# Editing a minibinder against the head-tail adaptor protein

The target is the head-tail adaptor protein: MKAGLLREILEFREEVKSQDRNGFVSNRYETVLTCKASRRKMSAVADKSGVNAMEQFIGSIIVFQVRNYPAIKENQRVVYRGVEYAIKMIDPQRDNTLVITLEKLNT

The starting minibinder is: SEEMIRRYFELYKEAIRRGDRELREYVLRRLAAIDPDLGRMFGVYFEDAWLLGEEPDDEDFEKFMEIYRDVVEARRANNQ

Computed backbone of the complex, before any changes:
Amino acid sequence: MKAGLLREILEFREEVKSQDRNGFVSNRYETVLTCKASRRKMSAVADKSGVNAMEQFIGSIIVFQVRNYPAIKENQRVVYRGVEYAIKMIDPQRDNTLVITLEKLNT
Amino acid sequence: SEEMIRRYFELYKEAIRRGDRELREYVLRRLAAIDPDLGRMFGVYFEDAWLLGEEPDDEDFEKFMEIYRDVVEARRANNQ
């Protein structure tokens, strides 16, 4: 098991709702997991050509592979290199890892 | 400063080489005192090296610093 195969860091954040003593509900995202990840390549058409209007039209999709942490859930946000992403899909693998598909949040 | 982070990286390698858990925990606390994100990310990134007793090299350190710099820069941009 080589540490070098997991070269990226992901931060998983979850919305936490809290209600103060006055009944006000506040929503914030708190980090529930920081873990190493391996970035997966997209299709070869999007690779180095720079000519892929379909991929740009779909938005910024990034795929990662991570160890199977039970804390990972689809309703979470992921921060990668300081940029927030929504989880679009979690695809469990036979080797007890997860392949997660992320889409960049616009803000 | 990044020079300071490098010096703590060298101490972390020393902790691995000696199997010194107390020194490892000290290094992580000092990094967290500089920046909590730094301490957390460093600990996660180099945990496998500690568990396996394999010293990370300069290439591992430079990759980590690349990631951390991106986090710091994004954090500053979002503080408006």

Every structure and outcome here comes from a computed prediction of the interface, not from measurement.

## Around the target's Ile9

The first variant is M41L/D58E/E59S. Binder Met41, on helix 3, rests against target Ile9, while Asp58 and Glu59, on helix 4, have no lasting contact with the target. The calculation has no real preference, so the starting design remains the running best. Leu41 still covers Ile9 and Ser59 grazes target Arg7. Binder Asp60 gains a salt bridge to Arg7 as binder Phe64 leaves Ile9, changes that may offset each other.

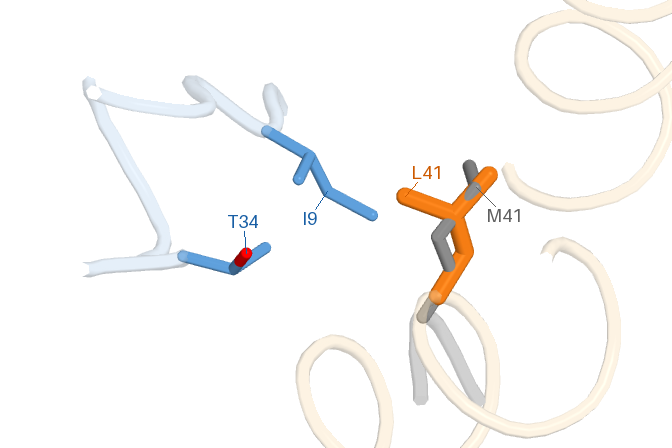
M41L beside target Ile9 and Thr34, with the old side chain in gray, the new one in orange and target residues in blue. The close-ups each come from a single predicted structure, whose polar contacts are dashed; the text follows the consensus of the predictions, so the two can differ.

Y45F/A74F changes binder Tyr45, which touches target Ile9 from helix 3, and Ala74, which meets target Gly82 from helix 4. The pair is disfavored. The binder cannot be placed reliably, so there are no new contacts to read. A large ring may not fit beside the Gly82 loop, though this variant does not separate the edits.

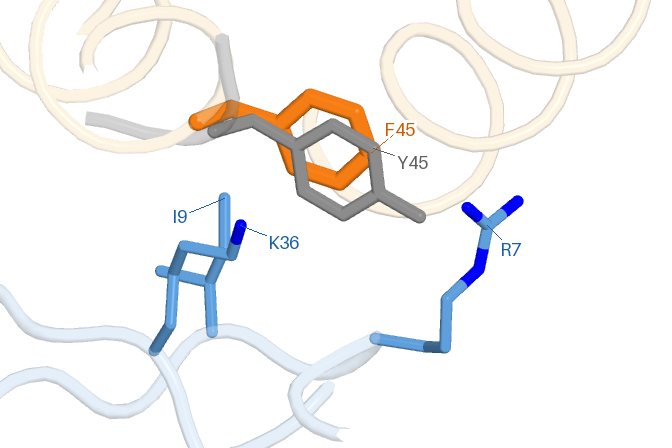
Y45F with target Arg7, Ile9 and Lys36.

In R40M/Y45A/E66A, binder Arg40 starts out paired with target Glu11 and hydrogen-bonded to Thr34, Tyr45 lies on Ile9, and Glu66 forms a salt bridge with target Arg81. The calculation disfavors the variant and finds no dependable docking. Removing charge pairs and an aromatic ring together probably strips away too much of the binding surface.

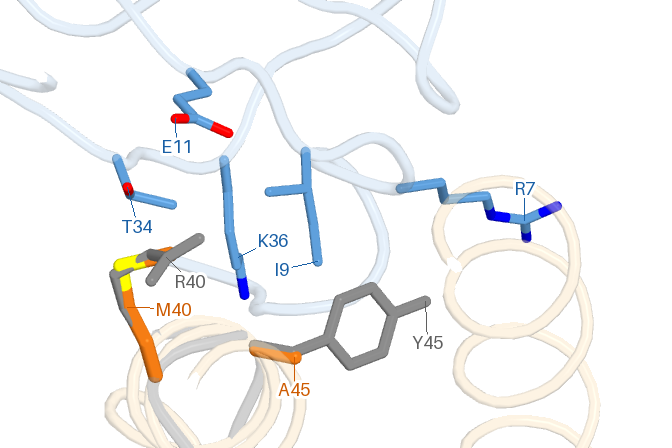
Y45A and R40M laid onto the earlier design's pose, near target Ile9, Glu11 and Thr34.

F64M/I67V alters neighbors on binder helix 4 that both touch target Ile9, with Ile67 also reaching Arg81. This variant is disfavored as well, and its position on the target is uncertain. A flexible methionine and a shorter valine may cover the hydrophobic Ile9 less snugly.

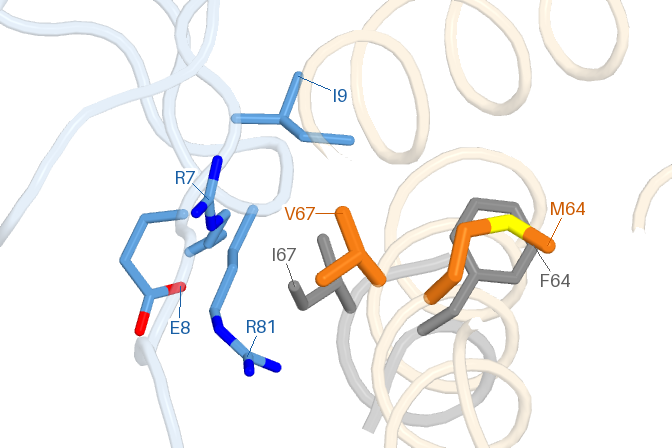
I67V and F64M with target Arg7, Glu8, Ile9 and Arg81.

## Beside the target's Arg7

Next comes M41F/K63Q. Binder Met41 touches only Ile9, while Lys63 lies along target Arg7 and pairs with Glu8, close to the positive charge of Arg81. The calculation strongly favors this variant, which becomes the running best. Phe41 spreads across target Ile9, Glu11 and Thr34, Gln63 hydrogen-bonds to both the backbone and side chain of Arg7, and binder Ile67 picks up Glu8. A neutral amide plausibly suits this arginine-flanked spot better than lysine, but either edit could be responsible.

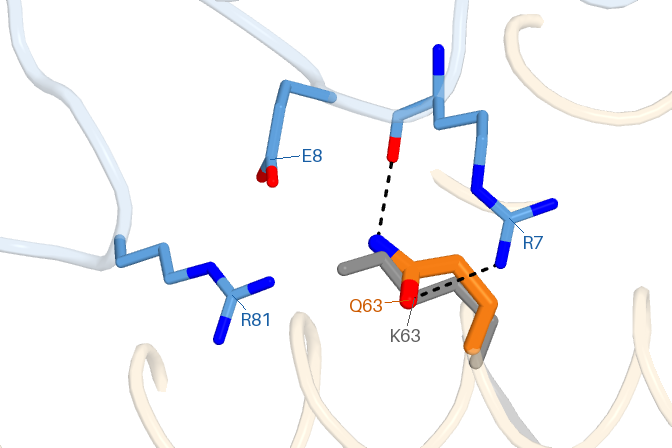
K63Q among target Arg7, Glu8 and Arg81.

In the running best, binder Glu59 forms a salt bridge with target Arg7, which Gln63 also holds. E59S/Q63H replaces both, and the result is disfavored. Ser59 makes no lasting contact, His63 keeps the hydrogen bond to the Arg7 backbone but not the one to its side chain, and Ile67 leaves Glu8. A looser hold on Arg7 is the likely cost.

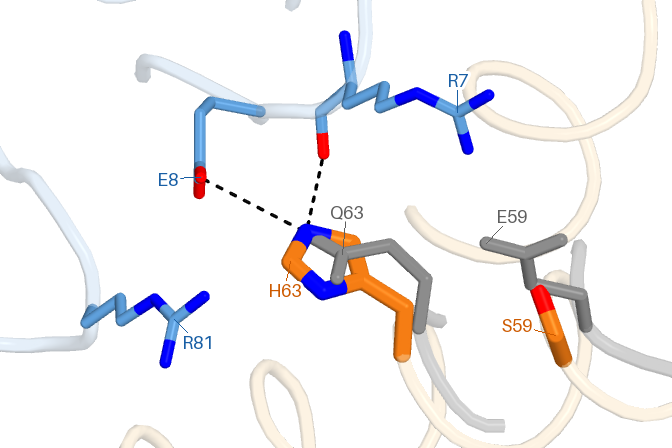
Q63H and E59S near target Arg7, Glu8 and Arg81.

## Helix 3 against the target's strands

L38V/Y45F edits binder Leu38, which has no stable target contact, and Tyr45, which now lies against target Arg7 and Ile9 and makes a backbone hydrogen bond to Lys36. The variant is neither favored nor disfavored, and is not kept. Phe45 preserves those interactions and Val38 stays off the target. Binder Asp37 comes near the like-charged target Glu11 without evident net cost.

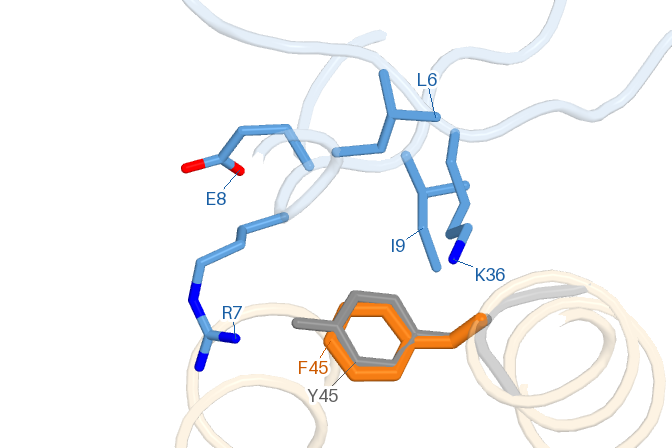
Y45F with target Leu6, Arg7, Glu8, Ile9 and Lys36.

Y45F alone removes just the hydroxyl from the ring that lies on target Arg7 and Ile9. The calculation is again indifferent, and Tyr45 stays. Phenylalanine reproduces the tyrosine's contacts, suggesting that the hydroxyl adds little. That casts suspicion on A74F in the earlier pairing, although the background there is different.

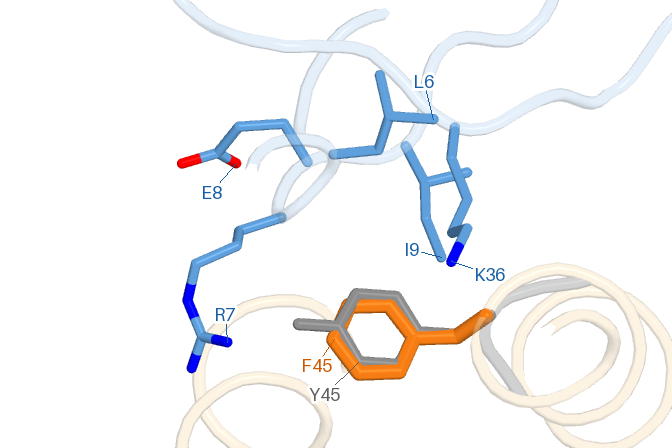
The single edit Y45F beside target Arg7, Ile9 and Lys36.

V44Q/Y45N/Q63E replaces binder Val44, which sits on target Thr34 and Cys35, along with Tyr45 on Arg7 and Ile9 and Gln63 on Arg7. It is heavily disfavored, and no trustworthy complex emerges. Polar amides are probably poor substitutes for the nonpolar surface of helix 3, though the new charge at position 63 may also contribute.

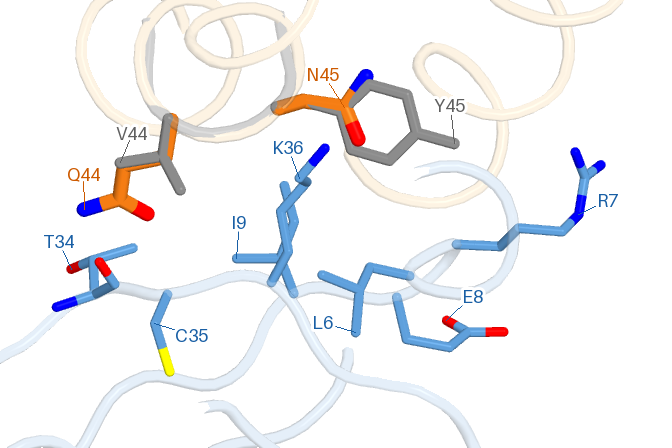
Y45N and V44Q laid onto the earlier design's pose, with target Arg7, Ile9, Thr34, Cys35 and Lys36.

## The central patch and its charged surroundings

M4E/F41M/Q63H involves binder Met4, on helix 1 with no regular target partner, Phe41, which spans target Ile9, Glu11 and Thr34, and Gln63 on Arg7. The calculation favors the combination, and all three edits enter the running best. Met41 touches only Ile9, His63 lacks the hydrogen bond to the Arg7 side chain, and Ile67 loses Glu8. Glu4 adds no lasting contact, so the contacts do not explain the gain.

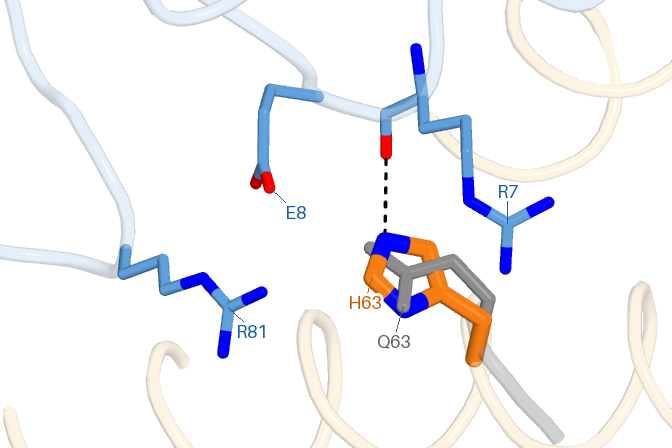
Q63H with target Arg7, Glu8 and Arg81.

R40N/V44I/H63D changes binder Arg40, the partner of target Glu11 and Thr34, Val44 on Thr34 and Cys35, and His63 on Arg7. This set is strongly disfavored and leaves the binding arrangement unresolved. Asparagine cannot form a salt bridge, isoleucine may crowd the strand, and aspartate could be repelled by target Glu8. Any of these might matter.

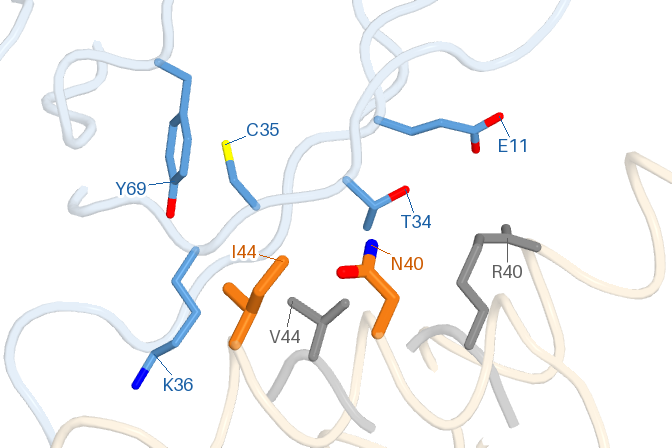
V44I and R40N near target Glu11, Thr34, Cys35 and Lys36.

Binder Asp48 touches target Ala3 and forms salt bridges with Lys36 and Arg67, while Glu54, in a binder loop, leans on target Met1. D48L/E54L turns both into leucine, and the calculation disfavors it by a wide margin. No reliable placement is found. Leaving Lys36 and Arg67 without their acidic partner is a plausible cause, though neither edit is tested alone.

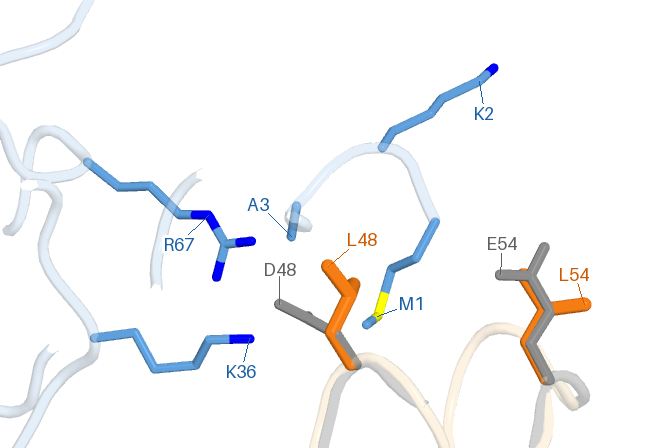
D48L and E54L laid onto the earlier design's pose, with target Met1, Ala3, Lys36 and Arg67.

Y45F/D70N edits binder Tyr45, in contact with target Arg7, Ile9 and Lys36, and Asp70, which forms a salt bridge with Arg81. The variant is sharply disfavored. Phe45 keeps its contacts, whereas Asn70 touches Arg81 without the charge pairing. Binder Ile67 also loses Arg81 and Asp48 loses Ala3, while Asp60 gains a salt bridge to target Lys2. Since Y45F alone makes little difference in an earlier background, the missing charge at position 70 is the likelier explanation.

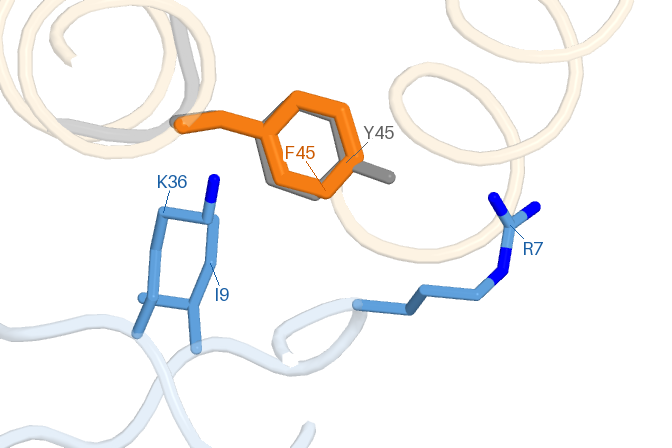
Y45F next to target Arg7, Ile9 and Lys36.

R40E reverses the charge of binder Arg40, which pairs with target Glu11 and both touches and hydrogen-bonds to Thr34. The calculation disfavors the reversal. Glu40 retains a hydrogen bond to Thr34, but the packing and the salt bridge are gone. The hydrogen bond alone seems insufficient beside the acidic Glu11.

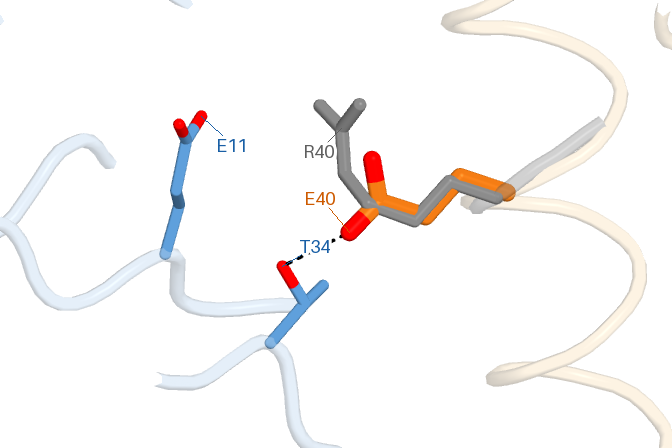
R40E with target Glu11 and Thr34.

## Helix 1, outside the contact surface

E4M restores methionine at binder position 4, where glutamate has no lasting target contact. It is strongly disfavored, so Glu4 stays. Met4 has no such contact either, and the interface offers no explanation. The edit does isolate Glu4 as important in this design, perhaps through the binder's overall charge or because an acid near the start of a helix tends to stabilize it.

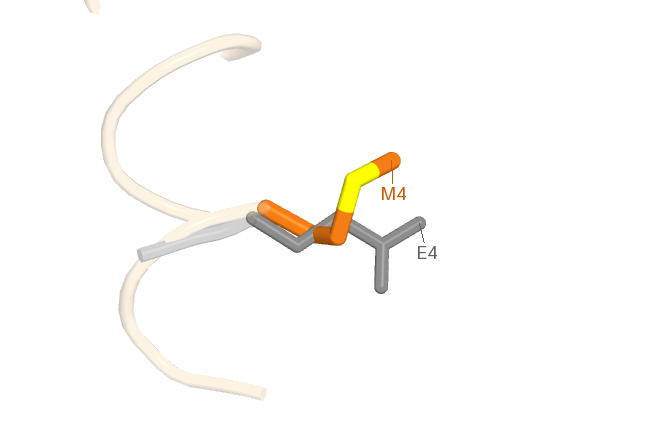
E4M, with no target residue close enough to be drawn.

## Facing the target's Glu11, Arg7 and Arg81

R40L/H63Q/D70Q replaces binder Arg40, paired with target Glu11, His63, bonded to the Arg7 backbone, and Asp70, paired with Arg81. The calculation heavily disfavors it and cannot settle where the binder sits. Losing salt bridges on both helices is a likely reason, in line with earlier variants at positions 40 and 70.

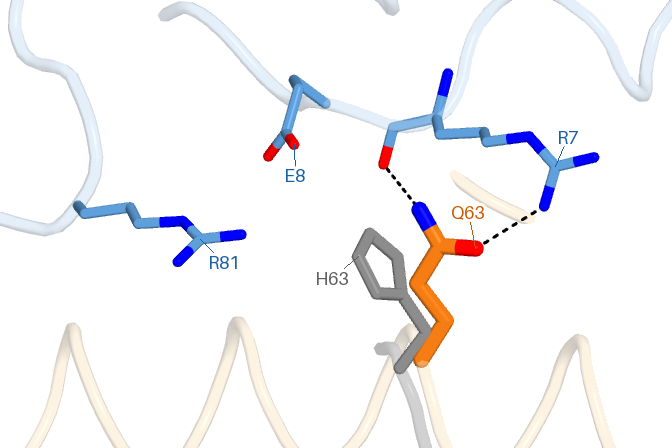
H63Q near target Arg7, Glu8 and Arg81.

H63Q by itself exchanges the binder histidine that lies along target Arg7 and hydrogen-bonds to its backbone. The edit is favored and joins the running best. Gln63 keeps both interactions, binder Ile67 regains target Glu8, and Tyr45 now rests against Lys36. The more flexible glutamine may let its neighbors settle closer. The preceding variant contains this same edit, showing how companions can mask a useful change.

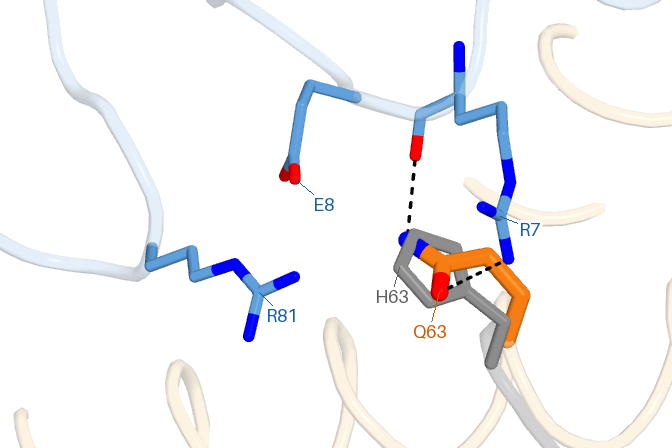
The single edit H63Q with target Arg7, Glu8 and Arg81.

Q63N takes one carbon out of the binder glutamine that touches target Arg7 and bonds to its backbone. The calculation sees little difference, and Gln63 is retained. Asn63 keeps the hydrogen bond but no longer lies against Arg7, and Tyr45 loses its packing with Lys36. A neutral amide that reaches the backbone may therefore matter more than its exact length.

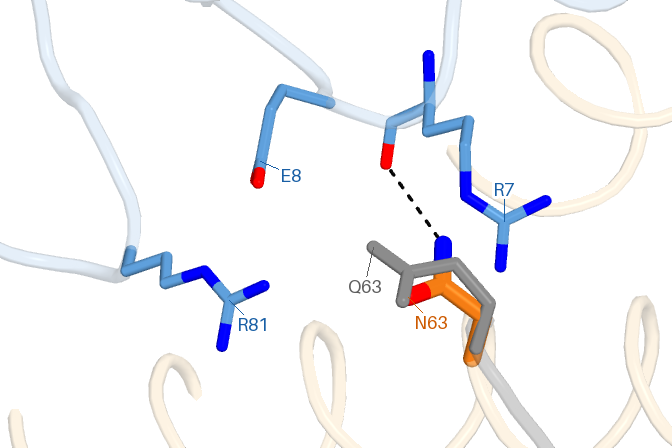
Q63N beside target Arg7, Glu8 and Arg81.

## The whole interface

The best design overall is: SEEEIRRYFELYKEAIRRGDRELREYVLRRLAAIDPDLGRMFGVYFEDAWLLGEEPDDEDFEQFMEIYRDVVEARRANNQ

It differs from the start by M4E/K63Q, with position 41 back to methionine. The calculation strongly favors it over the starting design and predicts its interface with confidence.

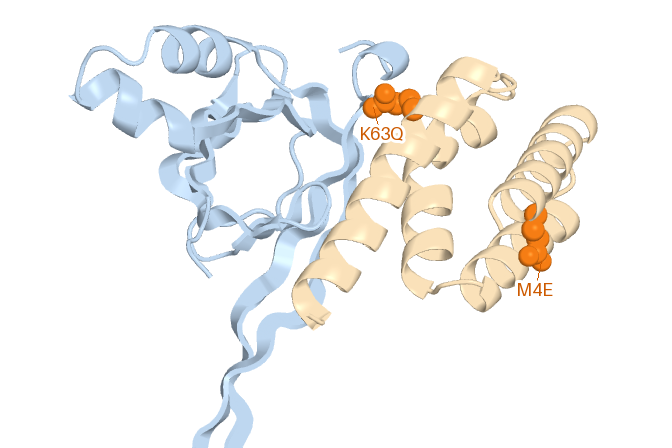
The final complex, with the target in pale blue, the binder in pale orange and the side chains that differ from the start as orange spheres.

The predictions favor a binder whose helices 3 and 4 lay a nonpolar patch across the target's strands. Binder Met41, Tyr45, Phe64 and Ile67 surround target Ile9, and Val44 covers Thr34 and Cys35. Position 41 appears to accept several hydrophobic side chains, and position 45 takes tyrosine or phenylalanine. Variants that trim positions 45, 64 and 67 or put amides at 44 and 45 are disfavored, though always with several edits at once. Keeping a small residue at 74, against target Gly82, also looks prudent.

Around that patch, predicted binding benefits from complementary charges: binder Arg40 for target Glu11, Asp48 for Lys36 and Arg67, and Glu66 and Asp70 for Arg81. Every variant that removes or reverses one of these is disfavored, although only position 40 is tested alone.

At binder position 63, the predictions favor glutamine, or about equally asparagine, hydrogen-bonded to the backbone of target Arg7. Histidine fares less well, and acids there appear only in strongly disfavored combinations. Away from the contact surface, they favor glutamate over methionine at binder position 4.